The N-terminal methionine of the target, an ASCH domain-containing protein from Floricoccus, headed a strikingly hydrophobic stretch of chain that formed the core of the binding site. All structures and binding effects described here were computed, and none was measured.

Target sequence: MTLILFILNIRNIHALYGLPDELVKLVVEGKKWATSSYHPAYLYENEELPTNKDVNLITDGAGNPIVIAINTYVIIQPYKEVDEKIAQAEGEGDLSLGYWRSVHQAFFENIAREMGTKFSEDDLVVTEYFKVLKVL

Starting binder, a 90-residue minibinder: DEDEKYTEEEIKEKIKEFVKELGYEPVSMDADKDGDILIIKVILPPEIDKDGNVNQYQLLVIIDDFDDDDDEVVEVERELNGKKGKLVFK

Predicted starting complex, target first:
Amino acid sequence: MTLILFILNIRNIHALYGLPDELVKLVVEGKKWATSSYHPAYLYENEELPTNKDVNLITDGAGNPIVIAINTYVIIQPYKEVDEKIAQAEGEGDLSLGYWRSVHQAFFENIAREMGTKFSEDDLVVTEYFKVLKVL
Amino acid sequence: DEDEKYTEEEIKEKIKEFVKELGYEPVSMDADKDGDILIIKVILPPEIDKDGNVNQYQLLVIIDDFDDDDDEVVEVERELNGKKGKLVFK
Repeated sequence: MTLILFILNIRNIHALYGLPDELVKLVVEGKKWATSSYHPAYLYENEELPTNKDVNLITDGAGNPIVIAINTYVIIQPYKEVDEKIAQAEGEGDLSLGYWRSVHQAFFENIAREMGTKFSEDDLVVTEYFKVLKVL
Repeated sequence: DEDEKYTEEEIKEKIKEFVKELGYEPVSMDADKDGDILIIKVILPPEIDKDGNVNQYQLLVIIDDFDDDDDEVVEVERELNGKKGKLVFK
């Protein structure tokens, strides 16, 4: 008999934005160890920024628990300063910065539109590096 | 039937006691069983911290092979908001 217990804030229980089923599969397969989010959205929702050592339960698109991960490093920087290392860690497409930018600019533009604002390459991006603790 | 060490209901009751040691009454407690794995999700009441942020905690309790007949005591200890609790299966 093994016993594992996690205590998670509900804000740390989420699906990955955009393509939740595909992205969480990349995490399970070890191909994705970072995720990026739009910093202005945290301000708009009055949400706390992620930190190192945050424990997250990542779900699929239907909300089923899939993987538990712990943040190892959080970087906040202008969108224009995101580099190839981050694109590689996010595990999407051909792992290129060009692919990463095509996907993430579209996501961030949609979020800005929903907030009534306009995307700028000077906007801050929150990148969380993480390590898998448990696949469920 | 009586060769199982703990029933699902006994497990839930032990978890409820643990949650009370942490200072909470659970809002809900749902168990999902897949073969030898039992996953219990416990939702705690929402609360507002000193900075005005809404917090709501959830426990995810994972019990693998809970029918295993070994004499080992299994336990976890957790702290939440300065209160400690211990969950023990003997």

In the starting model, binder strand 4 ran antiparallel to the target's N-terminal strand, with backbone hydrogen bonds from binder positions 56, 58, 60, 62 and 64. On one face of this shared sheet, binder strands 4 to 6 and helix 1 covered target Met1, Leu3, Leu5 and Ile7. On the other, strand 4 met target Phe6, Ile10, Ile13, Leu57, Ile68 and Leu136. Each round made substitutions in the template, the best binder up to that point.

Round 1 combined V54I and V61P in strand 4, and the predicted effect was negative. Binder Val54 had made no steady contact, whereas Val61 had rested against target Leu5. The variant could not be placed reliably. Proline lacks an amide hydrogen and may have distorted the pairing strand, although neither substitution was tested alone.

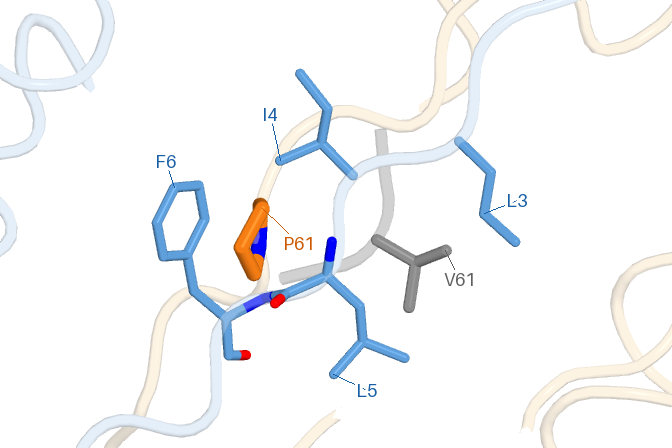
V61P laid onto the template's pose near target Leu3 to Phe6, with the old side chain gray, the new one orange and target residues blue. The close-ups each come from a single predicted structure, whose polar contacts are dashed; the discussion ignores those that don't recur across predictions.

In round 2, Q56Y with F89T was predicted to diminish binding sharply, and no dependable complex emerged. Binder Gln56 had paired with and leaned against target Ile10, while Phe89 in strand 6 had covered target Met1 and Leu3. Either an ill-suited ring at 56 or lost hydrophobic cover at 89 could have been responsible.

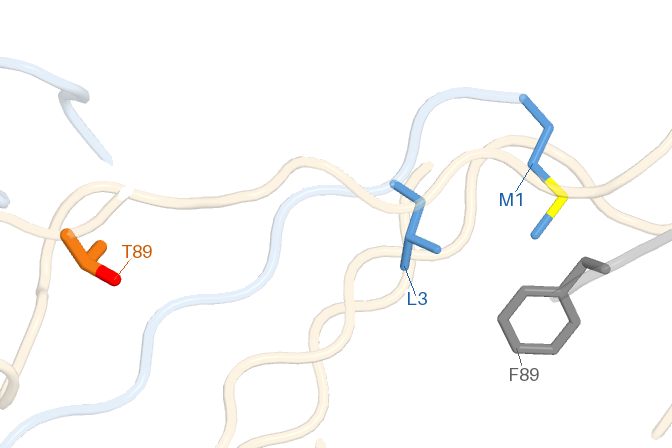
F89T laid onto the template's pose beside target Met1 and Leu3.

R78N, in round 3, left predicted binding about the same and was not adopted. Binder Arg78 in strand 5 had hydrogen-bonded to the backbone of target Leu5. Asparagine gave up that bond but still touched target Leu5 and Ile7, suggesting that the bond contributed little.

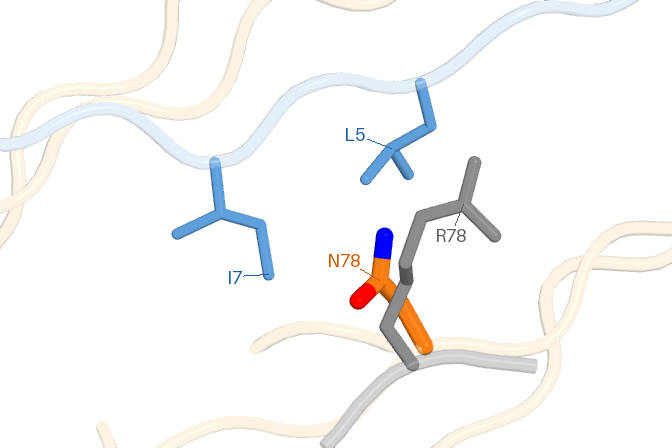
R78N next to target Leu5 and Ile7.

Round 4 tested I62L, with a neutral predicted effect. Like isoleucine, leucine paired with the backbone of target Ile4 and contacted target Phe6 and Leu136. It also reached target Lys134, while binder Asp68 lost its hydrogen bond to the target Met1 backbone. Either aliphatic isomer appeared to fit, and the template kept isoleucine.

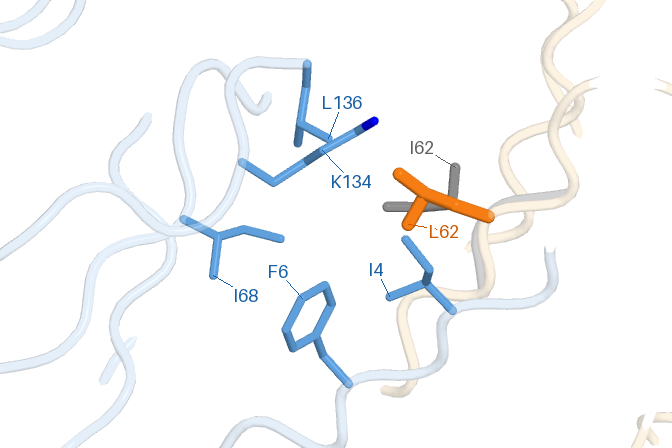
I62L among target Ile4, Phe6, Ile68, Lys134 and Leu136.

The L87W substitution of round 5 was expected to hurt badly. Binder Leu87 in strand 6 had sat against target Leu3, and with tryptophan the binding mode became uncertain. Both side chains are hydrophobic, so the likelier problem was too little room for an indole ring.

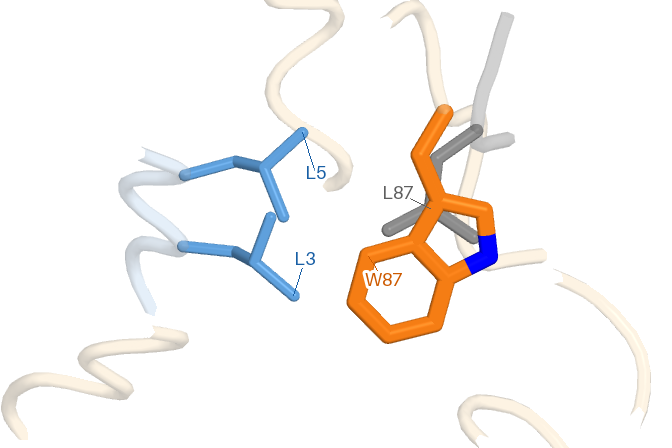
L87W near target Leu3 and Leu5.

Round 6 introduced Q58M and V61I, which together were predicted to boost binding and gave a new template. Binder Met58 retained the backbone pairing with target Leu8 and the contact with target Ile13, and Ile61 stayed on target Leu5. Nearby, binder Leu60 gained target Leu8 while Leu59 lost target Leu5. Extra nonpolar surface plausibly suited this oily site, but the credit could not be divided between the substitutions.

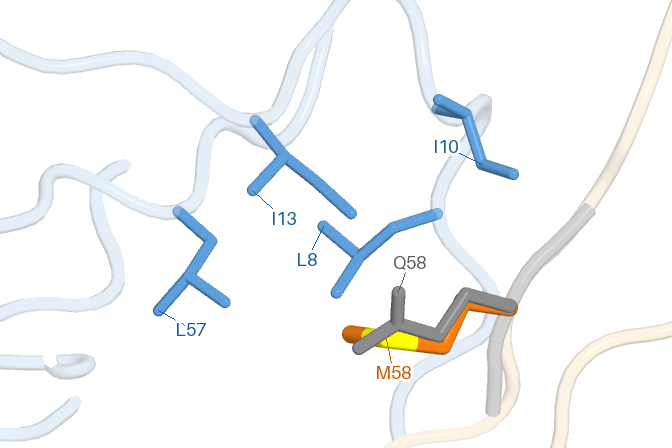
Q58M with target Leu8, Ile10, Ile13 and Leu57.

For Q56S with M58D, in round 7, the predicted effect was strongly negative, and the model settled on no credible arrangement. The original binder side chains had lain against target Ile10 and Ile13, respectively. Shortening both probably removed that cover, and aspartate would have brought a charge into nonpolar surroundings.

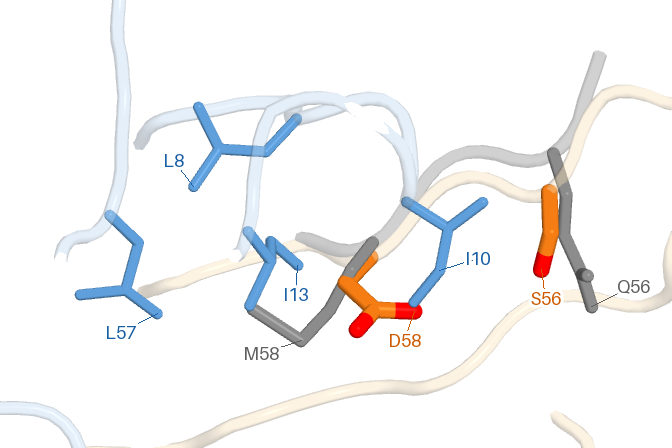
M58D and Q56S near target Leu8, Ile10, Ile13 and Leu57.

In round 8, I62Y was predicted to diminish binding greatly. Binder Ile62 had fitted against target Phe6 and Leu136 while pairing with target Ile4, but the tyrosine variant had no trustworthy placement. Since leucine had been tolerated, the position seemed to need a compact aliphatic group rather than a long, polar-tipped ring.

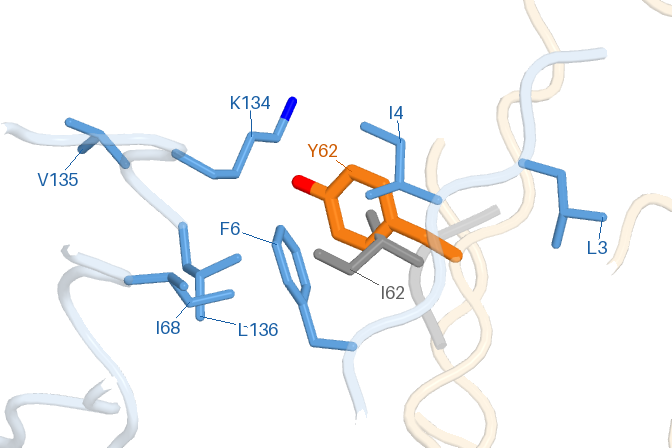
I62Y laid onto the template's pose near target Ile4, Phe6, Ile68, Lys134 and Leu136.

Round 9 tried F89L, which was expected neither to help nor to hurt and was set aside. Leucine kept target Leu3 but no longer reached target Met1. Binder Ile63 also lost target Leu3, and binder Asn53 came against target Glu48. An aromatic ring at 89 thus appeared dispensable when the replacement was hydrophobic.

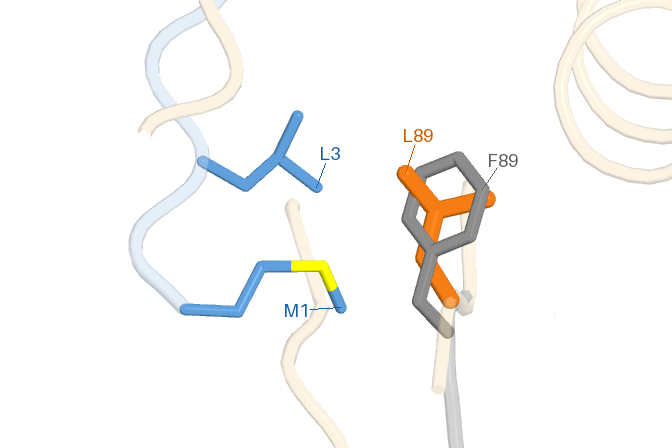
F89L beside target Met1 and Leu3.

M58Y and L59Y, paired in round 10, had a large negative predicted effect and left the complex poorly defined. Binder Met58 had touched target Ile13 on one face of the sheet, and Leu59 had touched target Ile7 on the other. Added bulk or buried hydroxyls might have disturbed either face.

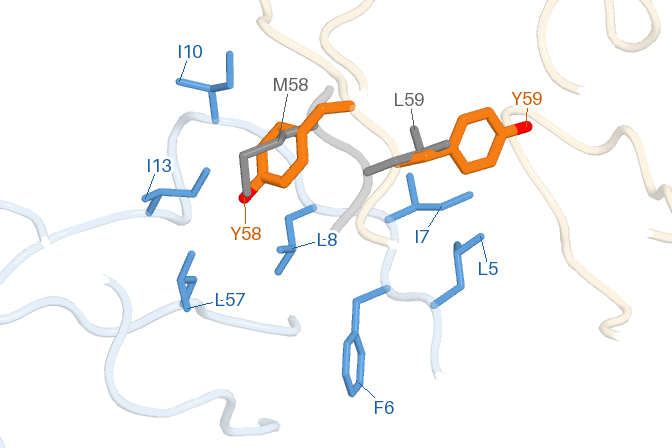
M58Y and L59Y laid onto the template's pose near target Leu5 to Leu8, Ile10 and Ile13.

Round 11 made the single substitution Q56F, which was expected to hurt considerably. Phenylalanine preserved both the backbone bond and the side-chain contact with target Ile10, and the only loss was the distant contact of binder Ile62 with target Leu136. These contacts did not explain so large a decline.

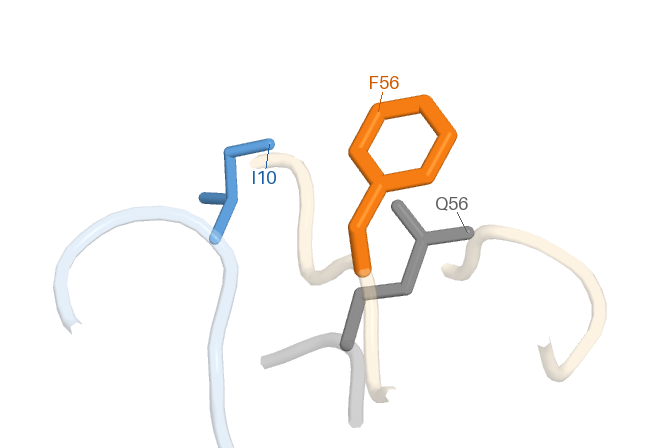
Q56F against target Ile10.

With L59F in round 12, predicted binding hardly moved, and the template stood. The ring took over leucine's contact with target Ile7, while binder Leu80 lost its own, perhaps an even trade. This tolerance suggested that ring size at 59 did not by itself account for round 10.

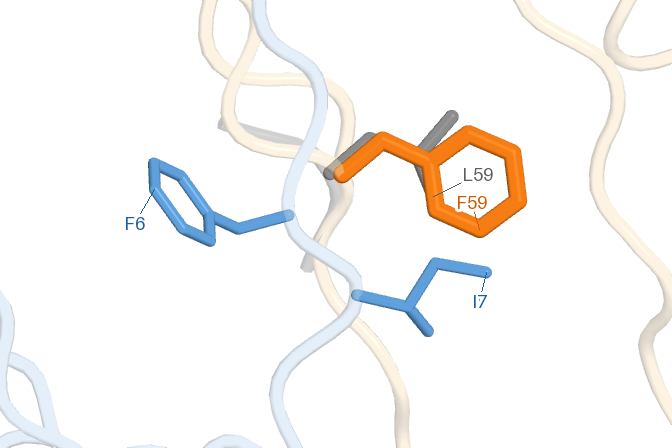
L59F alongside target Phe6 and Ile7.

Round 13 paired M58Y with E79Y, a combination predicted to diminish binding severely. Binder Met58 had contacted target Leu8 and Ile13, whereas Glu79 in strand 5 had only grazed target Ile7. No convincing complex was obtained. Tyrosine at 58 was common to this round and round 10, making it the natural suspect, though it was never isolated.

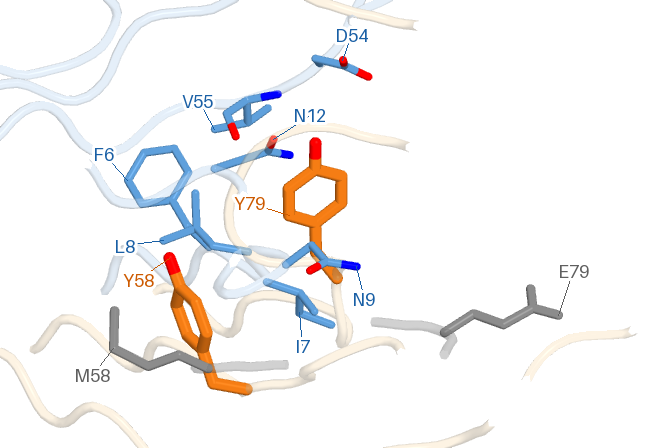
M58Y and E79Y laid onto the template's pose near target Phe6 to Asn9, Asn12, Asp54 and Val55.

The predicted effect of L60F in round 14 was negligible, so leucine remained. Phenylalanine kept the backbone pairing with target Phe6 and the contacts with target Phe6, Leu8, Leu57 and Ile68. It extended to target Leu136, which binder Ile62 then lost. The patch evidently had room for a ring, but the new contact seemed only to replace a neighbor's.

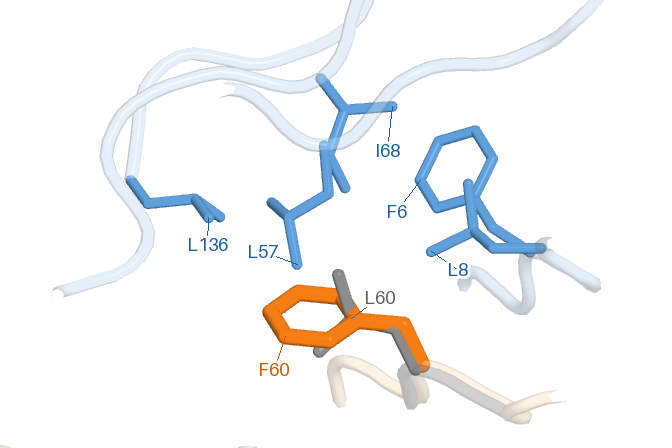
L60F among target Phe6, Leu8, Leu57, Ile68 and Leu136.

In round 15, D64E was expected to help, and it entered the template. Binder Asp64, at the end of strand 4, had engaged the target only through backbone pairing with Thr2. Glutamate kept this and added a further hydrogen bond to target Thr2 and a salt bridge to target Lys134. With the charge unchanged, the gain probably came from the reach of the extra methylene.

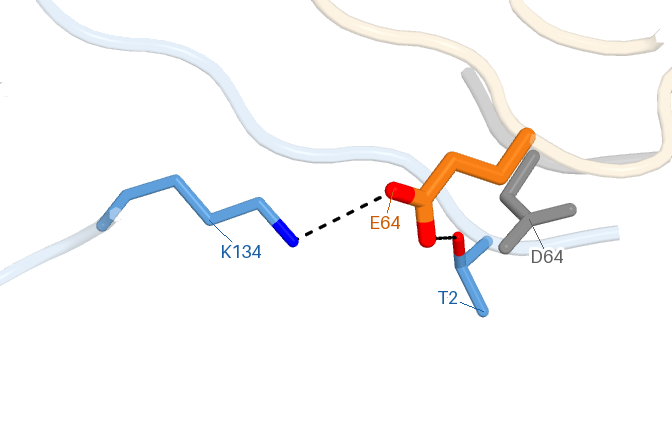
D64E with target Thr2 and Lys134.

Round 16 examined R78K, which made no appreciable difference to predicted binding and was not retained. Lysine reproduced arginine's hydrogen bond to the target Leu5 backbone and its contacts with target Leu5 and Ile7. Elsewhere, binder Tyr6 lost target Met1, and binder Asp49 approached the like-charged target Glu48. As in round 3, the guanidinium group appeared unnecessary.

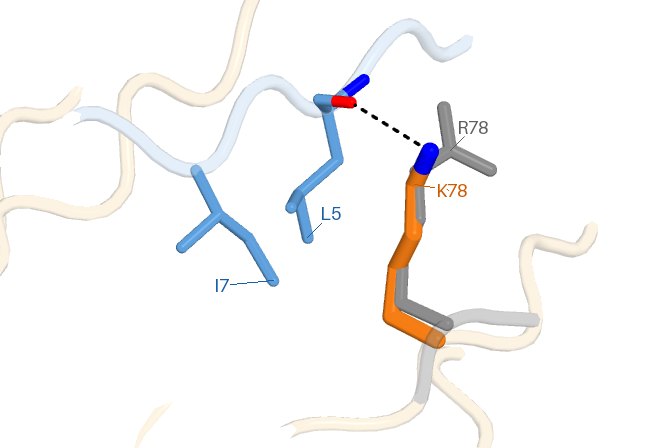
R78K next to target Leu5 and Ile7.

Y6W and L60Y were made together in round 17, and their positive predicted effect established a new template. In a binder loop, Trp6 contacted target Met1 as tyrosine had. Binder Tyr60 kept the backbone pairing with target Phe6 and the contacts with target Leu57 and Ile68, but exchanged side-chain contact with target Phe6 and Leu8 for Leu136. Binder Ile62 lost target Phe6 and Leu136, and binder Asp49 again neared target Glu48. Broader cover of the methionine or a better fit at 60 might have helped, but the contacts did not distinguish these explanations.

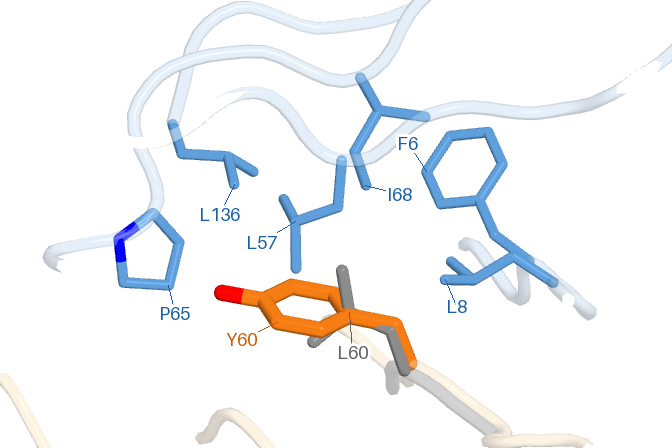
L60Y among target Phe6, Leu8, Leu57, Pro65, Ile68 and Leu136.

Round 18 tested E75F, which was expected to hurt markedly, and the template was unchanged. Binder Glu75 in strand 5 had merely brushed target Leu3, yet the variant could not be positioned with confidence. So marginal a contact offered no explanation; replacing a probably exposed charge with a hydrophobic ring may have affected the binder itself.

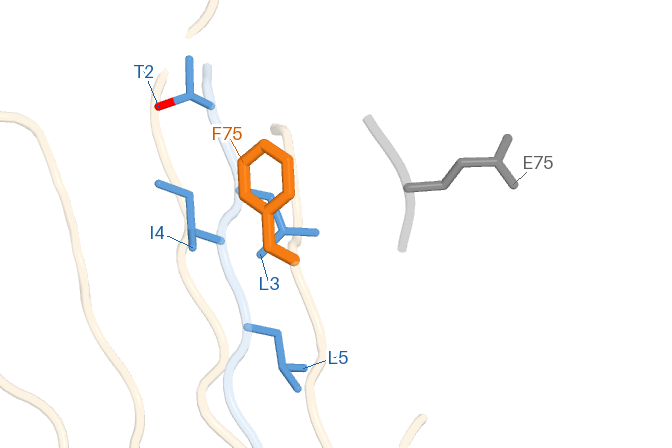
E75F laid onto the template's pose near target Thr2 to Leu5.

The best design overall was that of round 17, carrying Y6W, Q58M, L60Y, V61I and D64E. Its interface was modelled with confidence, and its predicted binding was far better than that of the starting binder.

Final sequence: DEDEKWTEEEIKEKIKEFVKELGYEPVSMDADKDGDILIIKVILPPEIDKDGNVNQYMLYIIIEDFDDDDDEVVEVERELNGKKGKLVFK

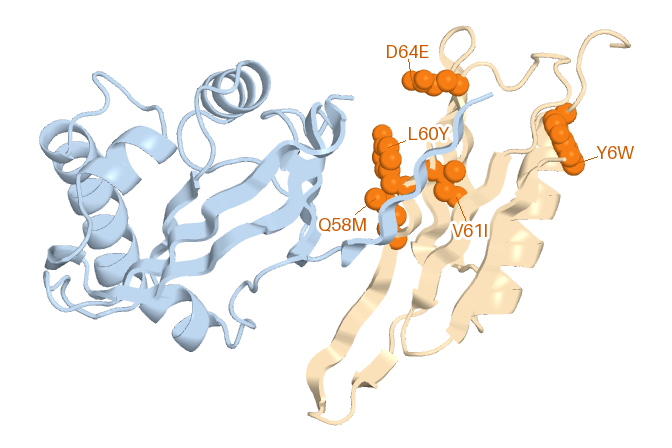
The whole final complex, with the target pale blue, the binder pale orange and side chains that differ from the start shown as orange spheres.

For this target, the predictions favored an unbroken binder strand paired with target residues 2 to 10 through positions 56, 58, 60, 62 and 64. Along it, they favored glutamine at 56, methionine at 58, leucine or an aromatic ring at 60, isoleucine or leucine at 62, and a glutamate at 64 able to reach target Lys134. Over target Met1, Leu3, Leu5 and Ile7, they favored hydrophobic cover: leucine or phenylalanine at 59 and 89, isoleucine at 61, leucine at 87 and tryptophan at 6. The support for binder Trp6, Met58, Tyr60 and Ile61 came only from paired substitutions, and position 78 accepted arginine, lysine or asparagine.

The clearest choices to avoid, each predicted to hurt on its own, were phenylalanine at 56 or 75, tyrosine at 62 and tryptophan at 87. Proline at 61, serine or tyrosine at 56, aspartate or tyrosine at 58 and threonine at 89 were also suspect, though seen only in pairs. Hydrophobic as the site was, the predictions favored side chains matched to the available space over added bulk.